Q: The target is an RNA-binding S4 domain-containing protein from Eubacteriales.

Target sequence: MGINMNTEKDEQLFKKRLLELARTAYNKNINTYTDFLTLNEISIFYSTKPELPDVKYELFGGFDGAERRILCFCGDSSVKAFSDYIACLKITPLNKKYSDDFSHRDFLGSIMNLGTTRGKIGDILVKDKEGYIYCESKLSYYLAENLEKIKHTNVRCEVIAGDAPALTPEFKEIKGSVASPRLDAVIALAFQSSRSSILSLISGGKVFVDGRLVESNSYQLKENETVSVRGYGKFIYNGLENQTKKGRYYVSLSKYI

Starting nanobody sequence: QVQLQESGGGLVQPGGSLRLSCAASGFPLILYRMSWVRQAPEKGLEWVSTITATNNEKYYKDSVKGRFTVSRDNAKNTLYLQMNSLKPEDAAQYYCARIKNGWLVFTAGGFDLRGQGTQVTVSS

A model of the two together, with the target as the first chain:
Amino acid sequence: MGINMNTEKDEQLFKKRLLELARTAYNKNINTYTDFLTLNEISIFYSTKPELPDVKYELFGGFDGAERRILCFCGDSSVKAFSDYIACLKITPLNKKYSDDFSHRDFLGSIMNLGTTRGKIGDILVKDKEGYIYCESKLSYYLAENLEKIKHTNVRCEVIAGDAPALTPEFKEIKGSVASPRLDAVIALAFQSSRSSILSLISGGKVFVDGRLVESNSYQLKENETVSVRGYGKFIYNGLENQTKKGRYYVSLSKYI
Amino acid sequence: QVQLQESGGGLVQPGGSLRLSCAASGFPLILYRMSWVRQAPEKGLEWVSTITATNNEKYYKDSVKGRFTVSRDNAKNTLYLQMNSLKPEDAAQYYCARIKNGWLVFTAGGFDLRGQGTQVTVSS
Repeated sequence: MGINMNTEKDEQLFKKRLLELARTAYNKNINTYTDFLTLNEISIFYSTKPELPDVKYELFGGFDGAERRILCFCGDSSVKAFSDYIACLKITPLNKKYSDDFSHRDFLGSIMNLGTTRGKIGDILVKDKEGYIYCESKLSYYLAENLEKIKHTNVRCEVIAGDAPALTPEFKEIKGSVASPRLDAVIALAFQSSRSSILSLISGGKVFVDGRLVESNSYQLKENETVSVRGYGKFIYNGLENQTKKGRYYVSLSKYI
Repeated sequence: QVQLQESGGGLVQPGGSLRLSCAASGFPLILYRMSWVRQAPEKGLEWVSTITATNNEKYYKDSVKGRFTVSRDNAKNTLYLQMNSLKPEDAAQYYCARIKNGWLVFTAGGFDLRGQGTQVTVSS
């Protein structure tokens, strides 16, 4: 997925890299950039921020709503930070009728087999046997020239001039009763999943609230927070509709579909 | 038909507070990076604050940090700017705006939709 942050040493190396980039941007009045960061790495950036020089920054992954994002320390506000830094690739089967069904993992696997690093690759959007892949611009033509197959299907990979087709998400509105607006209870409502699987996801570092890792099952959701559950999906917690006579909470959420 | 409508401006004394609202119609506000910008008389458009689509990250001009808070309400499809400890320098016409992809969140450019604005006046 991105940089492996399972060790204290890896986290310290990442923090050191952030400090170097921020100092360079601050001292030289230039923009400096990370590779695409995971949500966990972005959480670490926010916790590290008080130790960094006071330089403006921006996170962007190629489109509004991207989860994997490049961090720019913006030492030169006179330039468009990401204008030519991120490219979008469109991947289509040569014969859609006989193509495999592709998953996100199939696209990523094929790209990684070309010898690229994970950090150079942003979000991968899969729709209707096609893929849209965001990547650092300098890698885009290499991928376009060399990516010829996904699973067993021959494909065409091309850099596109615009954004991926608008991915206007659709929402399923969900309302229900919970004992309290705790993270675990609301996730269980959103995905109709067993309590034990939800608890293991939260403790296992798979749940993010507004882009920040949350490992407490009892975290109290605030109105308009976005919850991302790896392997399940995302929803927006809209808040409390009312509270029943028995003290339960009738809550509303908008689930991405 | 897509539009933004600001409200909540008015006259306030220095040190006072106002809460601006920006109602969005025709699109789901929460899916876009949204900014507050302002224009004082005979001045150019000045960026104030931005809230991102993903993860509700919030950015502020240095002179308003700690005094202003950007937020939004998904159910009401509305963007807010809470302005505390107002100074005469904050007096301006305030606009909310939707940012196009690829533009910096802290500049006063790159909008594909903007409202008509609401006036904030700060005087003793």

A: All the structures and outcomes here are computed predictions, judged at the binding interface, rather than measurements.

Q: Numbering each chain sequentially, how does the nanobody mutant N56D/L104S/T107S compare with the start?

A: It comes out far ahead in the prediction and becomes the working design. In CDR3, L104 rests against the target's K80 and A81. Serine instead hydrogen-bonds to target E58 and lies against V79, pairing with it backbone to backbone. S107 brushes target V79, where threonine has no lasting contact. In CDR2, D56 stays against target D210 but gives up asparagine's hydrogen bonds to that residue and the N224 backbone. The new bonds at 104 are a plausible source of the gain, but the substitutions arrive together, so none can take the credit.

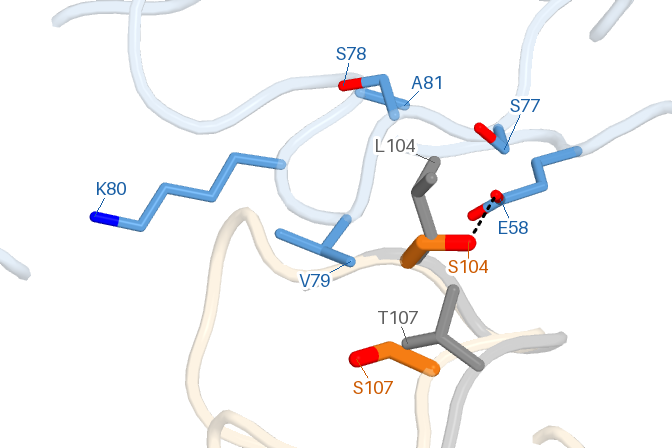
L104S and T107S beside target E58, V79 and K80, with old side chains in gray, new ones in orange and target residues in blue. The close-ups each come from a single predicted structure, whose polar contacts are dashed; the discussion ignores those that don't recur across predictions.

Q: What does N101V do?

A: This mutant falls far behind the working design. In CDR3, N101 hydrogen-bonds to the target's D163 and the backbone of G62. With valine, the nanobody cannot be placed reliably on the target. Valine is similar in size but has no amide, which suggests that this site needs a side chain able to form hydrogen bonds.

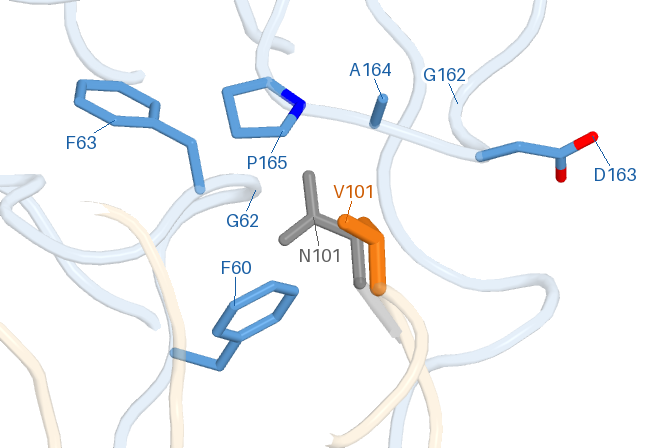
N101V among target F60, G62 and D163.

Q: And L31W/R33A/E57F?

A: It comes out far behind, with no dependable binding position. In the working design's CDR1, L31 sits against target P169, while R33 lies on target F60 and forms a salt bridge with D64. CDR2's E57 hydrogen-bonds to target Y46 and Y57 and pairs with R212. Alanine and phenylalanine cannot supply those charge pairs, and tryptophan may crowd its site, but their separate costs are unknown.

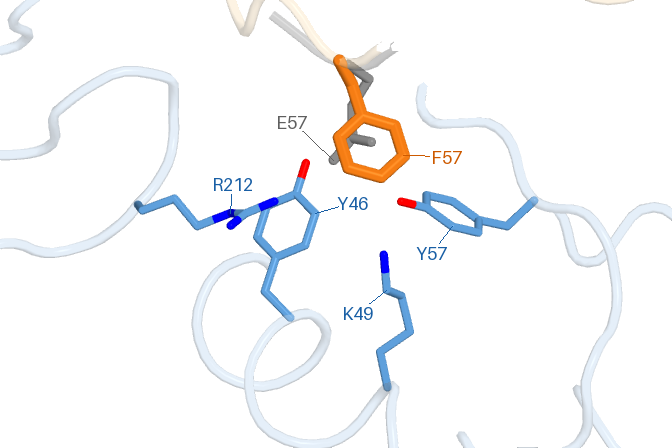
E57F, overlaid on the working design's pose, near target Y46, Y57 and R212.

Q: How does E57L/Y59F/S104N fare?

A: The prediction puts it far behind and leaves its placement uncertain. Leucine cannot reproduce the polar links from binder E57 to target Y46, Y57 and R212. Asparagine is also larger than the serine fitted beside target E58 and V79. Binder Y59 only grazes target Y57 and E58, so losing its hydroxyl looks like the mildest change, though this mutant cannot establish that.

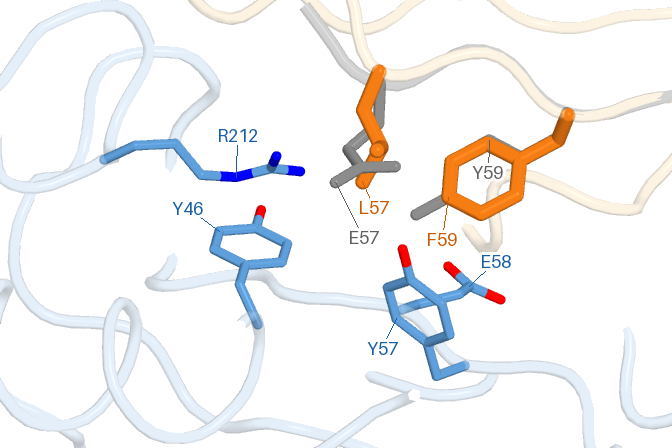
E57L and Y59F, overlaid on the working design's pose, with target Y46, Y57, E58 and R212.

Q: What about N55E?

A: It also ends up far behind, without a convincing bound arrangement. N55, in CDR2, makes only glancing contact with target Y46, R69, D210 and G211, so lost contacts explain little. One possibility is that a longer, negatively charged side chain is unwelcome near target D210, especially with the binder's own D56 next door.

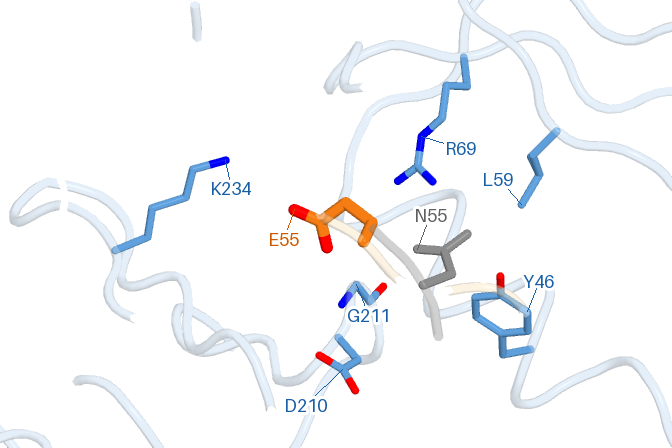
N55E near target Y46, R69, D210 and G211.

Q: Where does R33I/G102L/S104A land?

A: Behind the working design, and bound in a different pose. I33 lacks arginine's salt bridge to target D64 and meets L39 and E67 instead. In CDR3, G102 skims target F60 and the K80 to S83 loop, whereas leucine lies against L39 and R69. A104 keeps none of serine's hold on target E58 and V79. These contacts belong to a rearranged complex, so they say little about each substitution's fit at the original site.

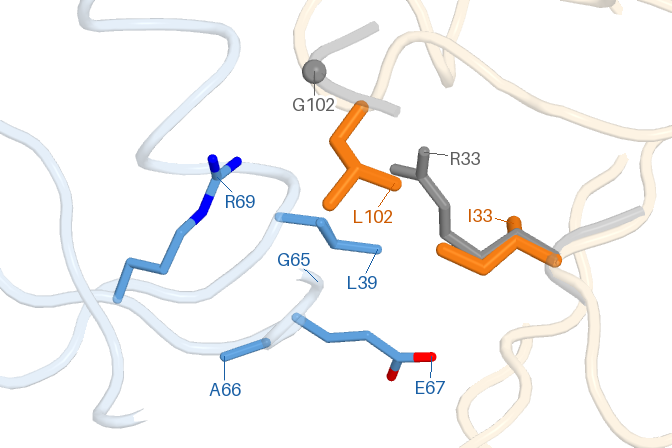
G102L and R33I near target L39, E67 and R69, with the earlier binder overlaid on the mutant's pose.

Q: What happens with A53S/N55G/S104F?

A: It comes out far behind, and no trustworthy pose emerges. In the working design, A53 sits against target D64, N55 is only lightly engaged, and S104 bonds to target E58 and V79. Phenylalanine replaces that small hydroxyl-bearing side chain with a bulky ring, a likely difficulty. Added polarity at 53 or a looser backbone at 55 could also contribute.

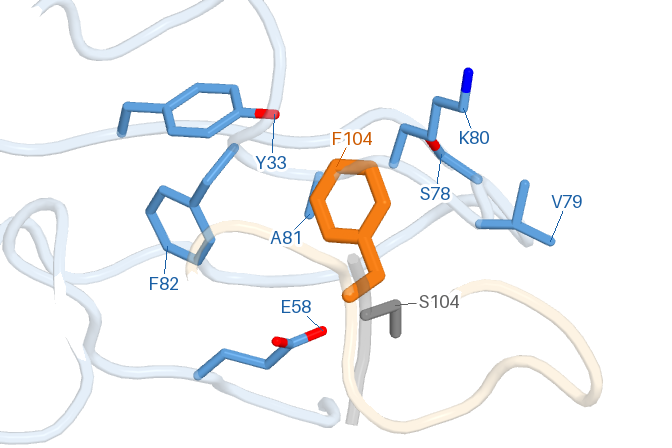
S104F, overlaid on the working design's pose, beside target E58, V79, K80 and A81.

Q: How does D56Y compare?

A: It comes out ahead in the prediction and is carried forward in the working design. Binder D56 contacts target D210, putting like charges together. Tyrosine keeps that contact and extends to target R69 and G211, so it probably helps by covering more surface without the repulsion. Elsewhere, binder T54 settles against target T226, while binder E57 lets go of target Y57.

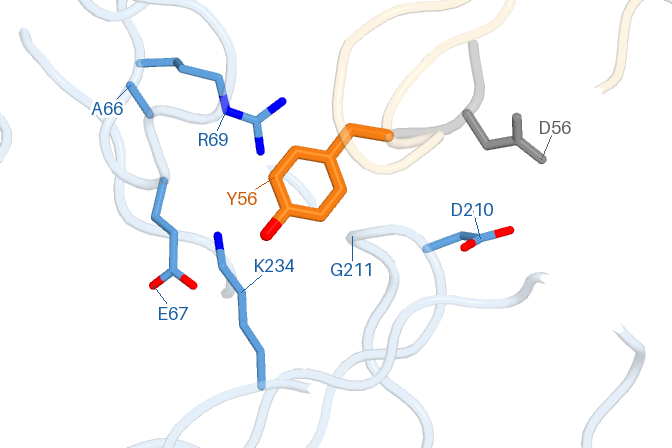
D56Y with target R69, D210 and G211.

Q: What is the effect of S104K?

A: The mutant drops far behind the new working design and has no reliable placement. Lysine might seem a natural partner for target E58, but serine already hydrogen-bonds to it while its backbone pairs with target V79. A long side chain may prevent that close approach, and target K80 adds a positive charge nearby. This fits the starting leucine, which allows a pose but lacks the backbone pairing.

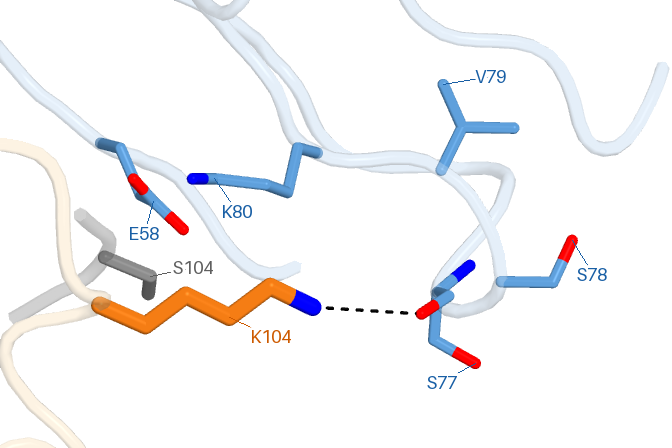
S104K near target E58, V79 and K80.

Q: And its neighbor, V105N?

A: That comes out far behind too. Binder V105 rests against target E58 and hydrogen-bonds to it through its own backbone. Asparagine only brushes target E58 and L59, and binder R33 loses its contact with target F60. Valine's branched, nonpolar side chain may hold this stretch of CDR3 in shape, which would explain how a side-chain substitution costs a backbone bond.

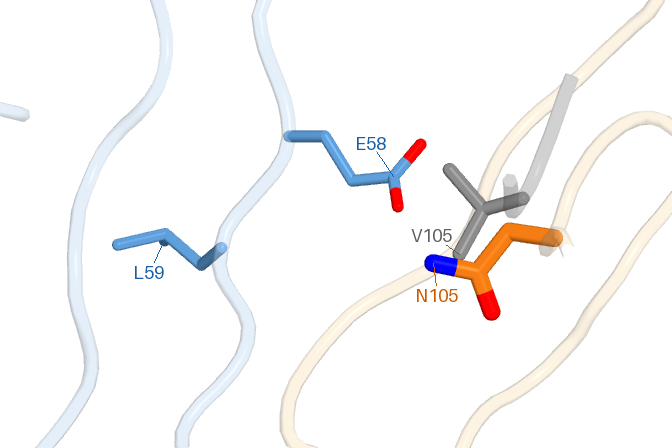
V105N beside target E58 and L59.

Q: What does W103A do?

A: It comes out behind. The broad tryptophan ring in CDR3 lies against target V79 and K80, and alanine makes no consistent contact in its place. The effect seems to spread, since binder L31, R33 and T54 also lose their packing against target Y256, F60 and T226, respectively. The ring probably helps seat the nanobody as a whole.

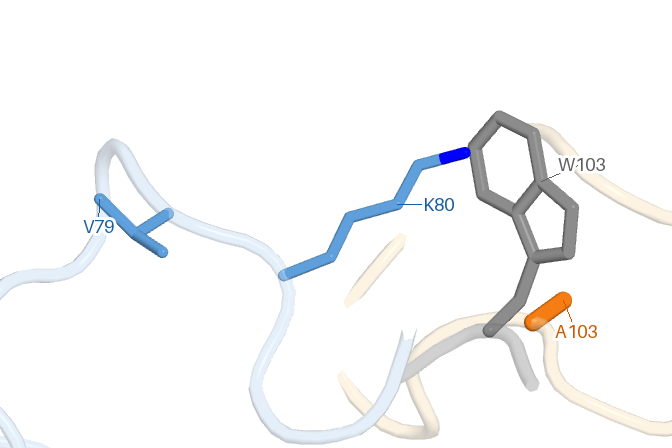
W103A beside target V79 and K80.

Q: How about S107R?

A: It finishes about level, so the working design keeps serine. Both side chains touch target V79. Arginine also reaches target S77 and hydrogen-bonds to its backbone, while binder Y56 gains a bond to target E67. The additions bring no clear predicted benefit, perhaps because restraining a long, flexible side chain offsets them.

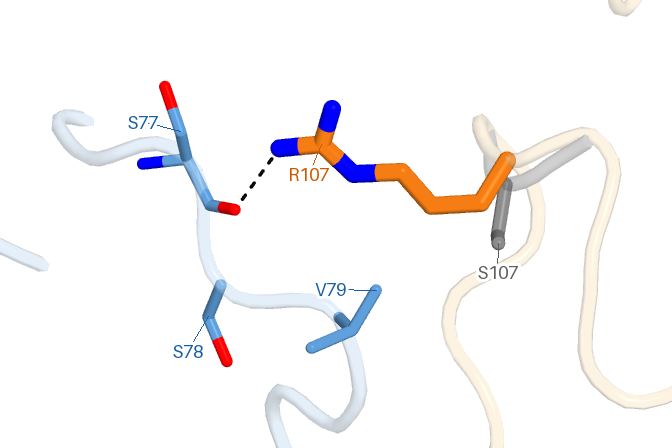
S107R along target S77, S78 and V79.

Q: Where does W103G stand?

A: Far behind the working design, a larger setback than with alanine. Tryptophan's packing against target V79 and K80 again disappears, and glycine merely grazes target E58. Gains elsewhere, including a salt bridge from binder R33 to target E58, do not compensate. Glycine probably adds to the loss of the ring by making CDR3 more flexible.

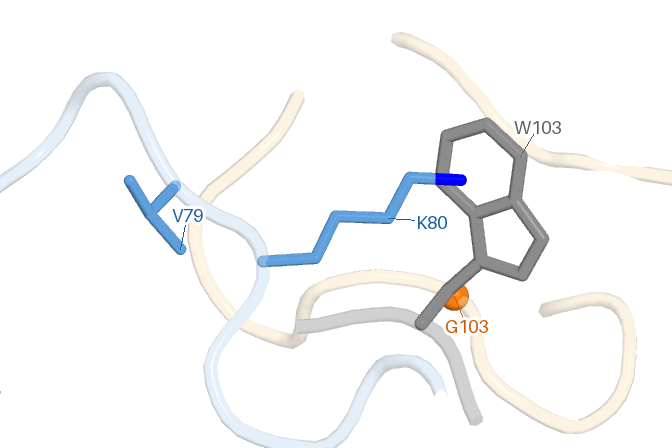
W103G with target V79 and K80.

Q: What comes of R33K?

A: The prediction places it behind. Binder R33 lies against target F60 and D64, holding the latter through a salt bridge and a backbone hydrogen bond. Lysine retains only the packing against D64, and binder W103 comes away from target V79 and K80. Positive charge alone appears insufficient; arginine's reach and flat guanidinium group seem to matter as well.

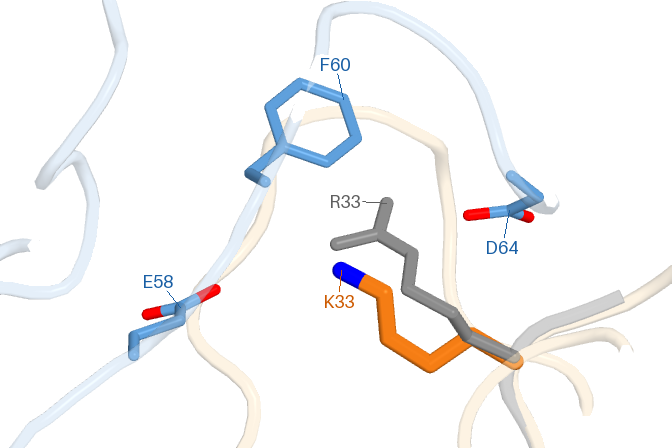
R33K among target E58, F60 and D64.

Q: How does N101H fare?

A: It comes out far behind. Histidine keeps asparagine's contact with target F60 and its hydrogen bond to the G62 backbone, but touches D163 without bonding to it. Farther along CDR3, W103 and S104 lose their hold on target V79, including the backbone pairing. The larger ring may displace the loop. Together with the valine result, this suggests that position 101 needs to be both compact and polar.

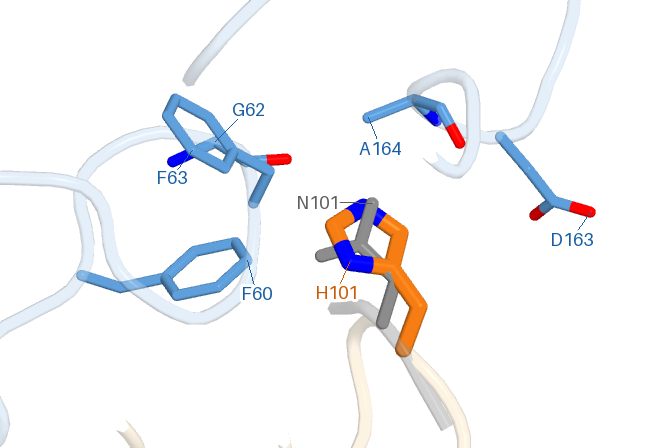
N101H near target F60, G62 and D163.

Q: What about T54G?

A: This mutant comes out ahead and becomes the working design. In CDR2, T54 sits against target T226 and hydrogen-bonds to it through its own backbone. Glycine keeps the bond and gives up the packing, so the contacts do not explain the gain. It may let the loop turn with less strain.

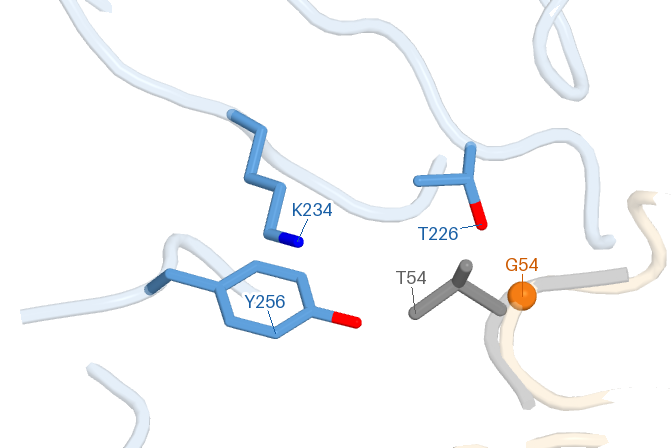
T54G beside target T226, K234 and Y256.

Q: And F106L?

A: It lands far behind in the prediction. In CDR3, F106 spans target K56, Y57 and E58, whereas leucine misses Y57. Binder W103 also loses contact with target V79, and S104 its backbone bond to that residue. A new salt bridge from binder D62 to target K56 does not make up the difference. The flat aromatic ring seems to support the loop in a way that leucine cannot.

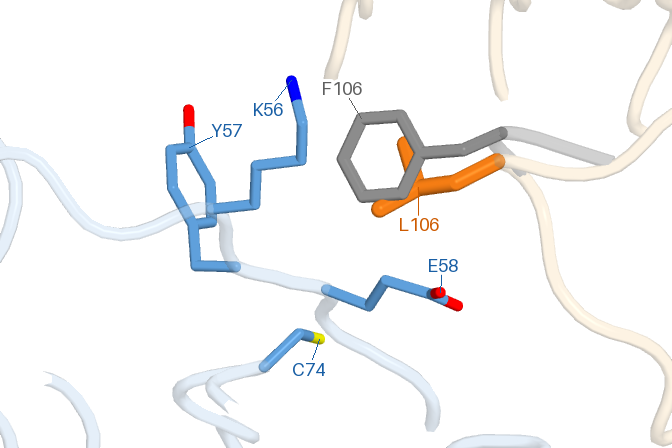
F106L against target K56, Y57, E58 and C74.

Q: Which design ranks best overall?

A: The one carrying T54G/N56Y/L104S/T107S relative to the start, with position 56 passing through aspartate on the way. It comes out far ahead of the starting nanobody, and its interface is predicted with confidence.

Final sequence: QVQLQESGGGLVQPGGSLRLSCAASGFPLILYRMSWVRQAPEKGLEWVSTITAGNYEKYYKDSVKGRFTVSRDNAKNTLYLQMNSLKPEDAAQYYCARIKNGWSVFSAGGFDLRGQGTQVTVSS

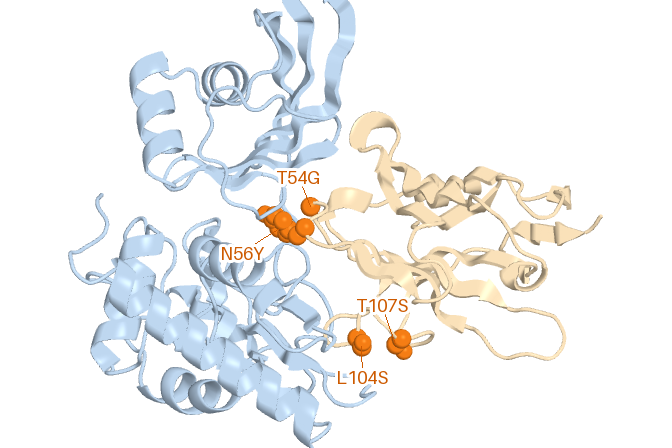
The whole final complex, with the target in pale blue, the binder in pale orange and side chains that differ from the start as orange spheres.

Q: What does this target want from a binder?

A: The predictions favor a CDR3 fitted closely to the target's K56 to F60 stretch and its V79 loop. That means aromatic rings at binder 103 and 106, valine at 105 against target E58, and a small polar serine at 104 bonding to target E58 and V79. At 101 they favor asparagine, which in the final design hydrogen-bonds to the backbones of target G62 and G162. Position 107 accepts serine or arginine about equally.

In CDR1, they favor arginine at 33, against target F60 and D64. The nonpolar I30 and L31 cover target I236, P169, F171 and Y256, though neither is varied alone. In CDR2, they prefer glycine at 54, and tyrosine over aspartate at 56 beside target D210. Binder E57 ends up bonded to target Y46 and R69 and looks worth keeping, although it is only replaced alongside other substitutions.

The predictions disfavor acidic side chains at binder 55 or 56, lysine and probably other large residues at 104, and removal of the CDR3 rings. Even conservative substitutions such as R33K and F106L fall behind, which suggests that this surface needs a matching shape as well as matching charge and hydrophobicity.